The target is the ferredoxin subunit of nitrite reductase and ring-hydroxylating dioxygenase from Solitalea.

Target sequence: MAVKWYKLEGINWIEQDNRNYSLAFQKIGSAKICLLKRGDAIDAFQNKCPHAGGSLSEGWVENDSIVCPVHRHKFDIKNGRETTEQGNCIRIYPVKIIDADLFIGLPVSYLNPINWFK

Starting minibinder sequence: GNYLNPTPEEERMYDRIGPEYDVMFAREQAKMKARNGGRPLSPAQFDRLFDMVDERSFAKQMADAAAAQ

The two are predicted to dock like this:
Amino acid sequence: MAVKWYKLEGINWIEQDNRNYSLAFQKIGSAKICLLKRGDAIDAFQNKCPHAGGSLSEGWVENDSIVCPVHRHKFDIKNGRETTEQGNCIRIYPVKIIDADLFIGLPVSYLNPINWFK
Amino acid sequence: GNYLNPTPEEERMYDRIGPEYDVMFAREQAKMKARNGGRPLSPAQFDRLFDMVDERSFAKQMADAAAAQ
């Protein structure tokens, strides 16, 4: 499935106490997305934990994994693979920065066809 | 409306599309797991699952849009 690039605006970054990163939640069309900022690096991934539906943006980062706050399942931030149990994966979304603007690549299925919004 | 500031009608549609995607994903994941002897899916199987459900969700959205015309 092809991706489309969307400019992100108005991101509410939540600094994690005594840690060198911030998390944010964004809803873009039907997509619910967790964003992670570590210095100048931005990562984006699905916000829904596949186990019990917890919000990953409400979790924390350990050893390059996002940890779900509900049952502490851990997912690798770069490839989405669960590091604590067999069987699940989260979706990782591509990001790029152009002239200080942040863009996220989303599958077209997450957004309505244009002829629904005209 | 736009993707960051949708109209109420657009928001209702997005609120339908997301859960429908999740239902399709869960159903196809369960079918794929059953064919896999109940074992967890491999990374390659998850990639195929995401791609397949993406295509099905998009096709359903197009069909729904056509029916509403």

Nothing here has been measured: every structure and every outcome is a computed prediction.

## Round 1: position 50

Substituting F to Y at position 50, in the binder's second helix, is predicted to be severely damaging. The phenylalanine lies against target R91, whereas the tyrosine variant cannot be placed reliably on the target. The added hydroxyl may be hard to accommodate here.

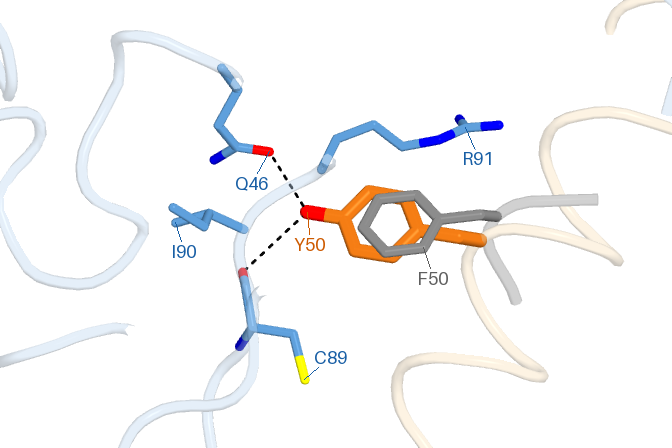
F to Y at position 50 near target C89, I90 and R91, with the old side chain gray, the new one orange and target residues blue. In every panel, a dashed line is a polar contact in that particular model; the text goes by what most predictions agree on, which may be fewer bonds.

## Round 2: position 18

G to Y at position 18, in the first helix, is expected to hurt badly. The glycine only grazes target S30, and the variant yields no trustworthy complex. Perhaps the helix passes too close to the target to admit a ring.

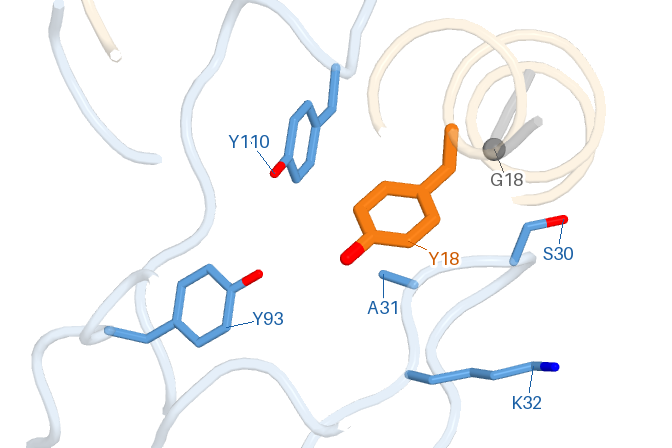
G to Y at position 18, with target S30, A31, K32, Y93 and Y110.

## Round 3: position 3

With Y to S at position 3, the design is far less likely to bind, by the model. The tyrosine, in the binder's N-terminal loop, rests on target Y6; with serine, the binding mode becomes uncertain. Losing the large aromatic surface plausibly unmoors this end.

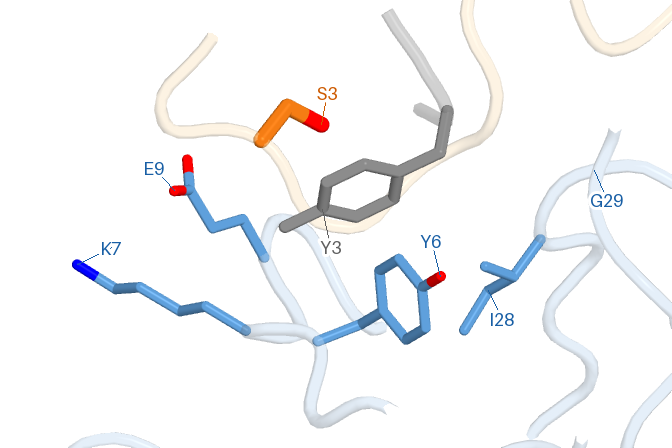
Y to S at position 3, overlaid on the earlier design's pose, with target Y6, K7, I28 and G29.

## Round 4: position 19

P to D at position 19 is predicted to bind much more tightly. Neither residue contacts the target consistently. Binder L4 picks up target L8, while binder M13, D54 and Q61 lose interactions, so the contacts do not explain the gain. Removing a proline may let the first helix form more regularly. This variant becomes the parent sequence.

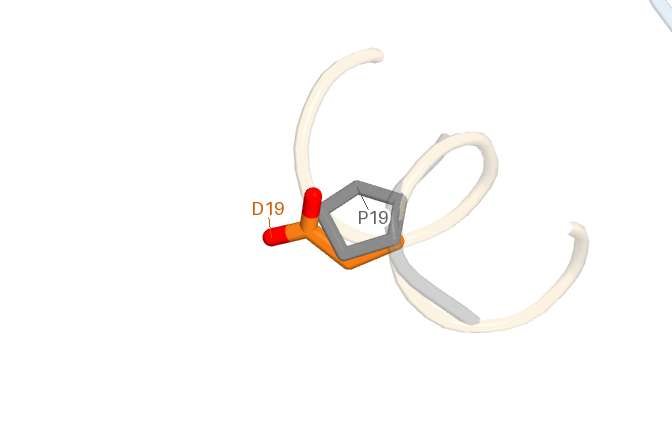
P to D at position 19, with no target residue near enough to show.

## Round 5: position 4

L to A at position 4 is predicted to be tolerated, with essentially no change. The loop leucine touches target L8, while alanine merely brushes target Y6, K27 and I28. The leucine's bulk seems dispensable, but the parent sequence stays.

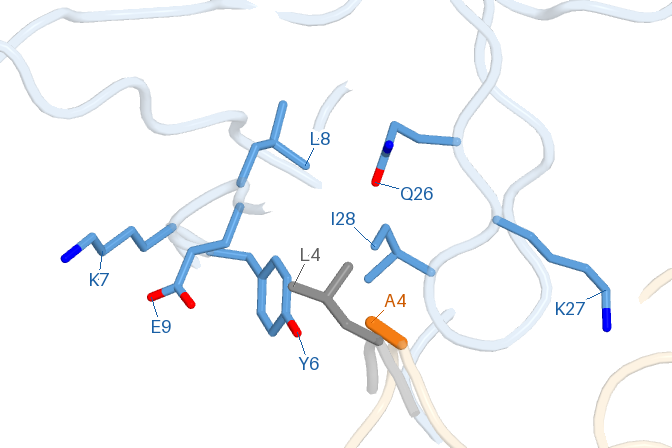
L to A at position 4, with target Y6, L8, K27 and I28.

## Round 6: position 54

D to A at position 54, in the second helix, is expected to hurt. The aspartate lies against target M1 and P107 and forms a salt bridge with target R91. Alanine keeps M1 and makes a backbone hydrogen bond to target S109, but the bridge goes, as does binder Y21's hydrogen bond to R91. The aspartate may hold that arginine in position for Y21.

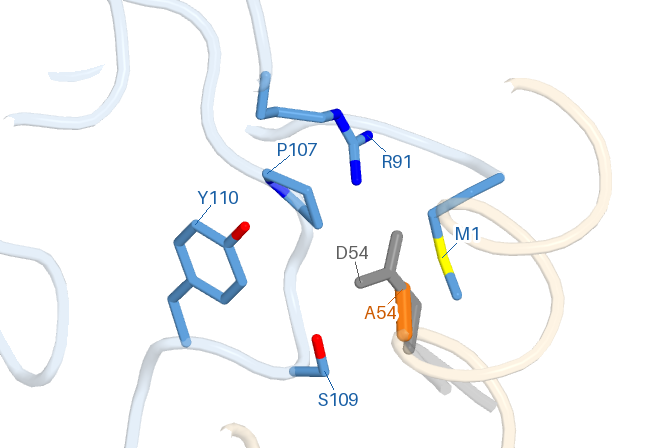
D to A at position 54, with target M1, R91, P107 and S109.

## Round 7: position 61

The variant with Q to L at position 61 is predicted to bind more weakly. From the second helix, glutamine hydrogen-bonds to the backbone of target S109. Leucine leans on target S109 and W116 but cannot make that bond, and the new nonpolar contact apparently fails to compensate.

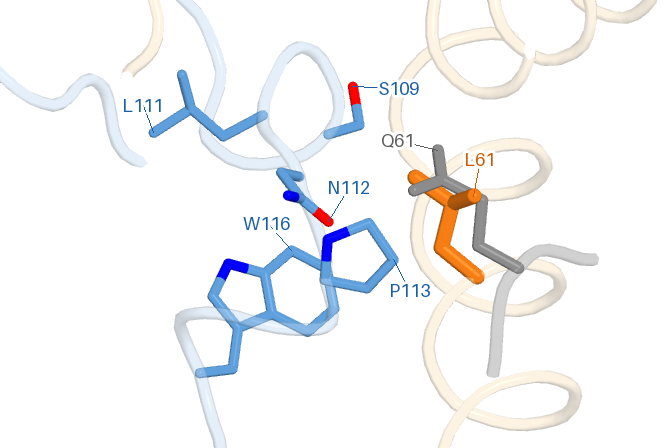
Q to L at position 61, with target S109, P113 and W116.

## Round 8: position 54

D to W at position 54 is predicted to be damaging. Tryptophan retains target P107 but gives up target M1 and the salt bridge to R91. Binder D51 pairs with that arginine instead, yet binder Y21 again loses its bond to it, suggesting that a neighbouring acid is an imperfect replacement.

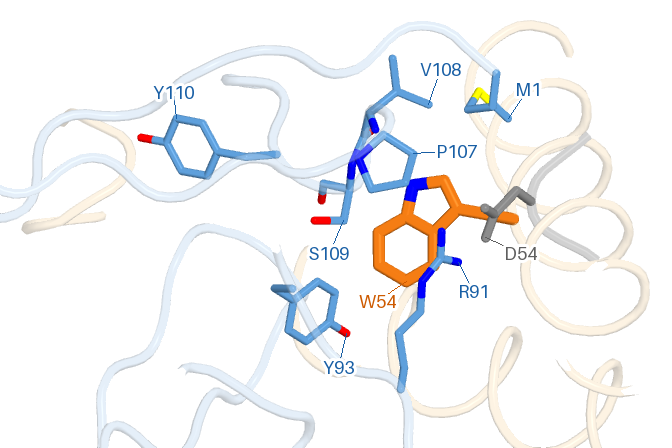
D to W at position 54, with target M1, R91, Y93 and P107.

## Round 9: position 43

P to L at position 43 is predicted to be advantageous. At the start of the second helix, proline touches target R81; leucine reaches target N79 as well, and the backbone of binder L41 gains a hydrogen bond to R81. Leucine probably covers the nonpolar parts of these side chains better. At the other end, binder L4 shifts from target L8 to E9. The parent sequence now carries D19 and L43.

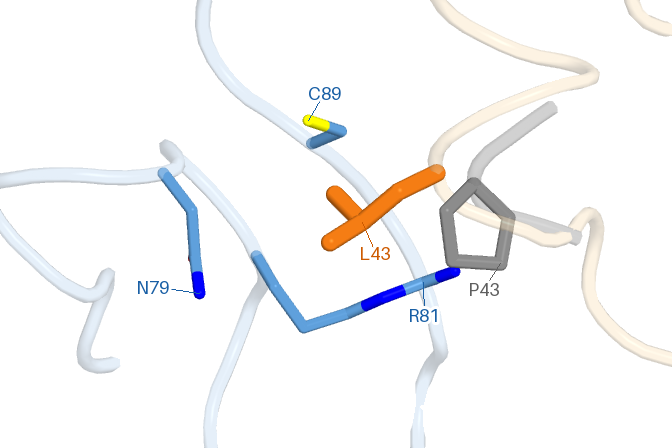
P to L at position 43, with target N79, R81 and C89.

## Round 10: position 46

F to Y at position 46 is expected neither to help nor to hurt. This second-helix phenylalanine sits against target R81, N88 and C89. Tyrosine keeps N88 and C89 and trades R81 for a hydrogen bond to the backbone of target G87. The exchange looks even, and F46 stays.

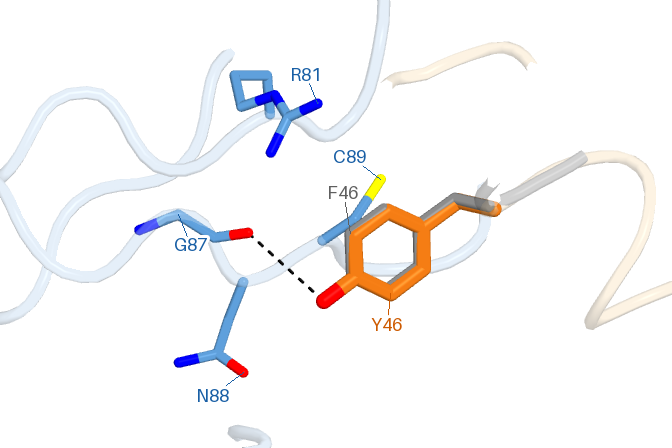
F to Y at position 46, with target R81, G87, N88 and C89.

## Round 11: position 43

L to R at position 43 leaves the design less likely to bind, by the model. Where leucine nestles against target N79 and R81, arginine hardly reaches either. Lost packing is the likely cause, perhaps compounded by like charges.

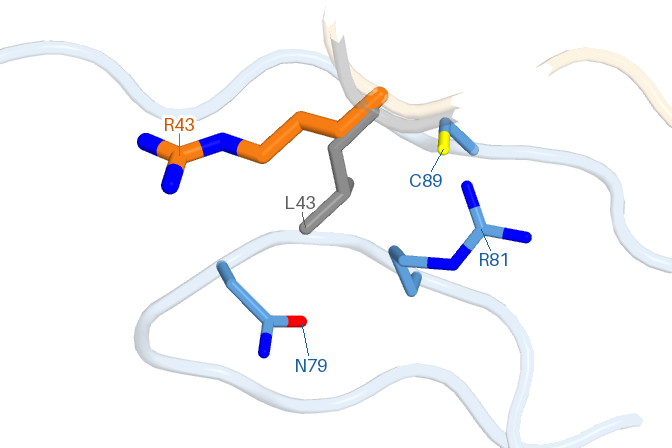
L to R at position 43, with target N79, R81 and C89.

## Round 12: position 11

Weaker binding is predicted for E to Y at position 11, in the first helix. Glutamate forms a salt bridge with target K27, whereas tyrosine only rests against it. This lysine seems better served by an opposite charge than by a ring.

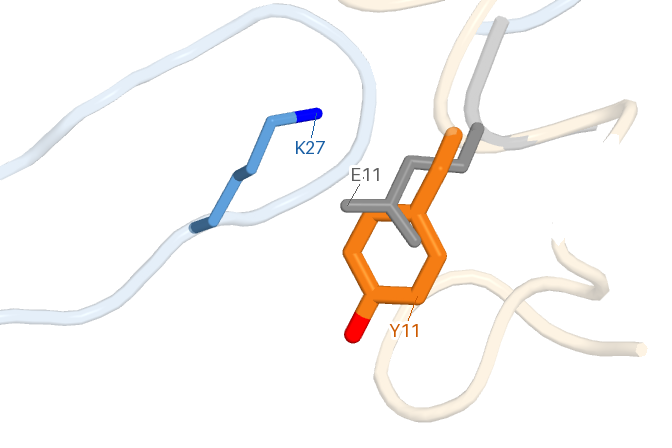
E to Y at position 11, with target K27.

## Round 13: position 43

L to E at position 43 is expected to hurt greatly. An acid might seem a natural partner for target R81, but glutamate scarcely meets it and loses leucine's contact with target N79. With both charges unfavorable, nonpolar coverage appears to be what matters.

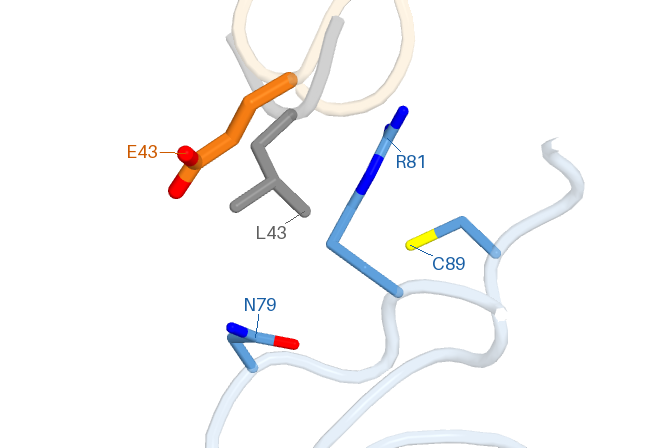
L to E at position 43, with target N79, R81 and C89.

## Round 14: position 4

L to Q at position 4 is predicted to be damaging. Leucine lies against target E9; glutamine hydrogen-bonds to that residue's backbone and to target Q26, and touches I28. Binder Y3, however, loses its bond to the backbone of target K7. Alanine also cost that bond without a penalty, so the contacts leave the decline unexplained.

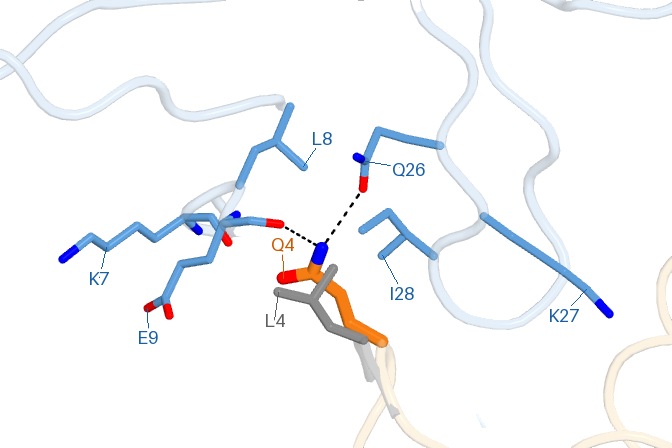
L to Q at position 4, with target K7, E9, Q26 and I28.

## Round 15: position 3

With Y to F at position 3, the design is predicted to bind more weakly. Both rings contact target Y6, I28 and L111. Phenylalanine lacks tyrosine's hydrogen bond to the backbone of target K7, though its main chain bonds to that of target G29. Given the heavier loss with serine, the ring probably does most of the work and the hydroxyl adds to it.

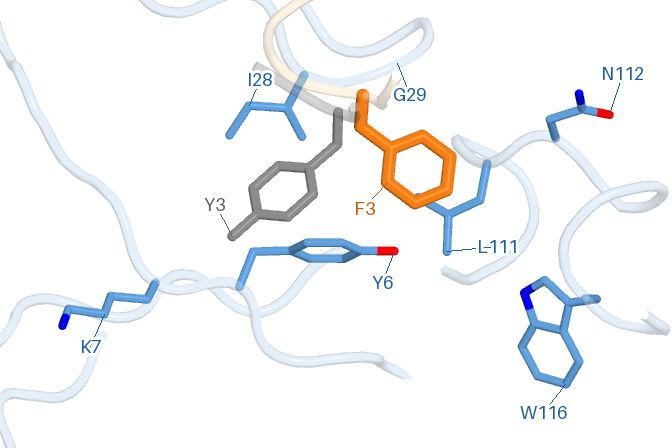
Y to F at position 3, with target Y6, K7, I28, G29 and L111.

## Round 16: position 50

F to W at position 50 is predicted to be tolerated, without a clear gain, so F50 stays. Tryptophan keeps phenylalanine's contact with target R91 and spreads onto C89 and I90. Since a larger ring fits, tyrosine's earlier trouble more likely reflects its hydroxyl than its size.

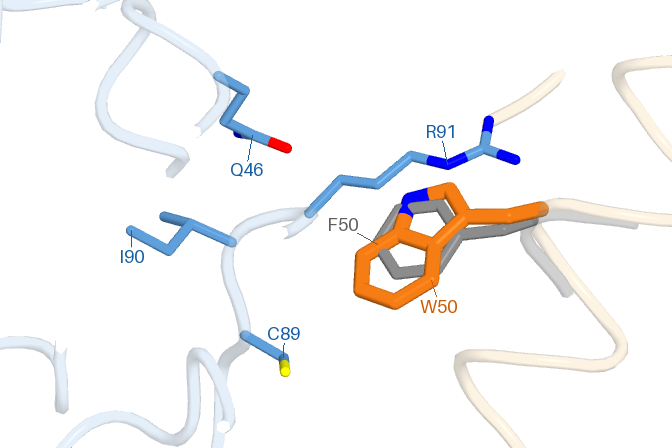
F to W at position 50, with target Q46, C89, I90 and R91.

## Round 17: position 54

D to E at position 54 is expected to hurt. Glutamate preserves aspartate's contacts with target M1 and P107 and the salt bridge to R91. Yet binder Y21 loses its hydrogen bond to R91, as with alanine and tryptophan. The shorter acid may be needed to position the arginine for both partners.

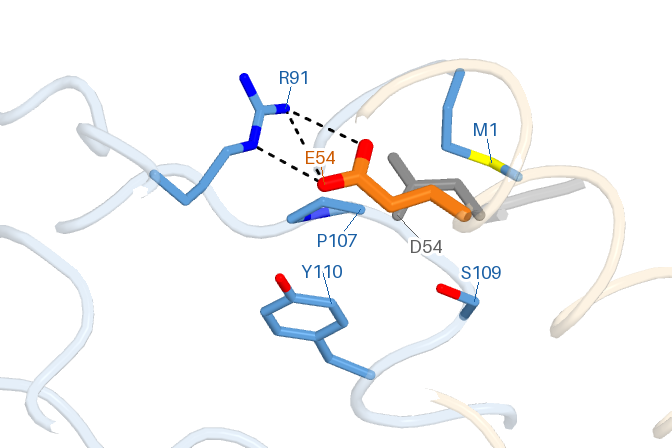
D to E at position 54, with target M1, R91, P107 and S109.

## Round 18: position 43

By the model, L to D at position 43 makes the design much less likely to bind. Aspartate does form a salt bridge with target R81, but abandons leucine's contact with target N79. Even an ion pair seems a poor exchange for nonpolar packing here.

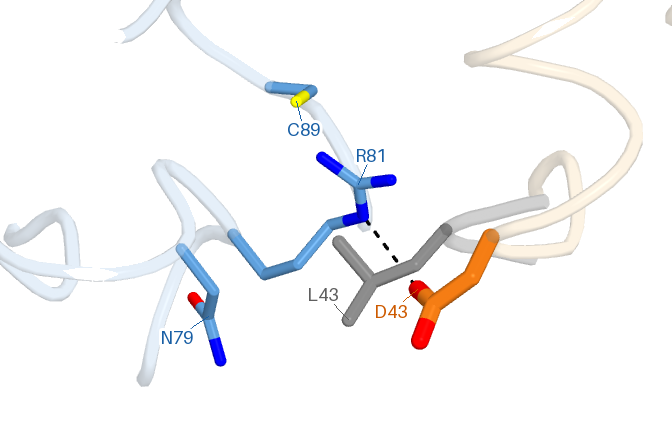
L to D at position 43, with target N79, R81 and C89.

## Round 19: position 62

M to E at position 62, late in the second helix, is predicted to be tolerated, with no real change. Glutamate keeps methionine's contact with target I114 and adds a hydrogen bond to target N112. The position appears permissive, and the parent sequence keeps M62.

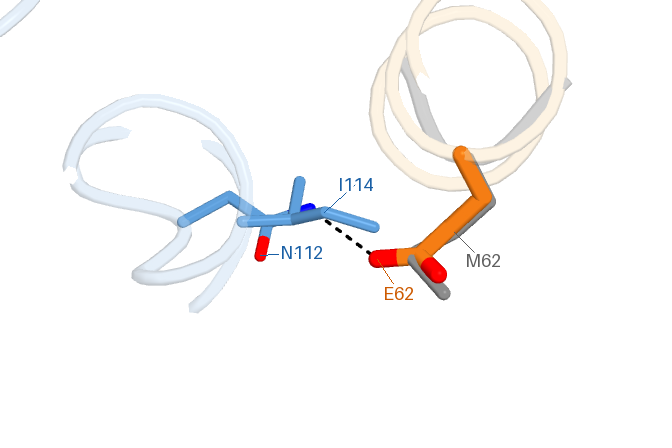
M to E at position 62, with target N112 and I114.

## What this target wants

The best design carries P to D at position 19 and P to L at position 43. It is predicted to bind much more tightly than the starting design, through a confidently modelled interface.

Final sequence: GNYLNPTPEEERMYDRIGDEYDVMFAREQAKMKARNGGRPLSLAQFDRLFDMVDERSFAKQMADAAAAQ

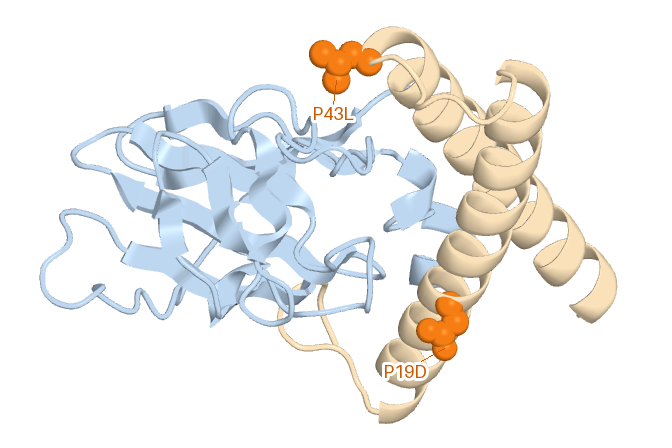
The final complex, target pale blue and binder pale orange, with the side chains that differ from the start as orange spheres.

The predictions favor a binder that surrounds target R91, with aspartate at position 54, a hydrogen bond from Y21, and phenylalanine or tryptophan at 50. They also favor tyrosine at 3 against target Y6, I28 and L111, an acid at 11 facing target K27, and glutamine at 61 for the backbone of target S109. Leucine is preferred at 43, over target N79 and R81, and aspartate over proline at 19, despite its lack of steady contact.

Binder position 46 accepts phenylalanine or tyrosine, 62 methionine or glutamate, and 4 leucine or alanine, though glutamine there is disfavored. The predictions argue most strongly against tyrosine at 18 or 50, serine at 3 and acids at 43, and also against arginine at 43 and replacing the aspartate at 54, even with glutamate.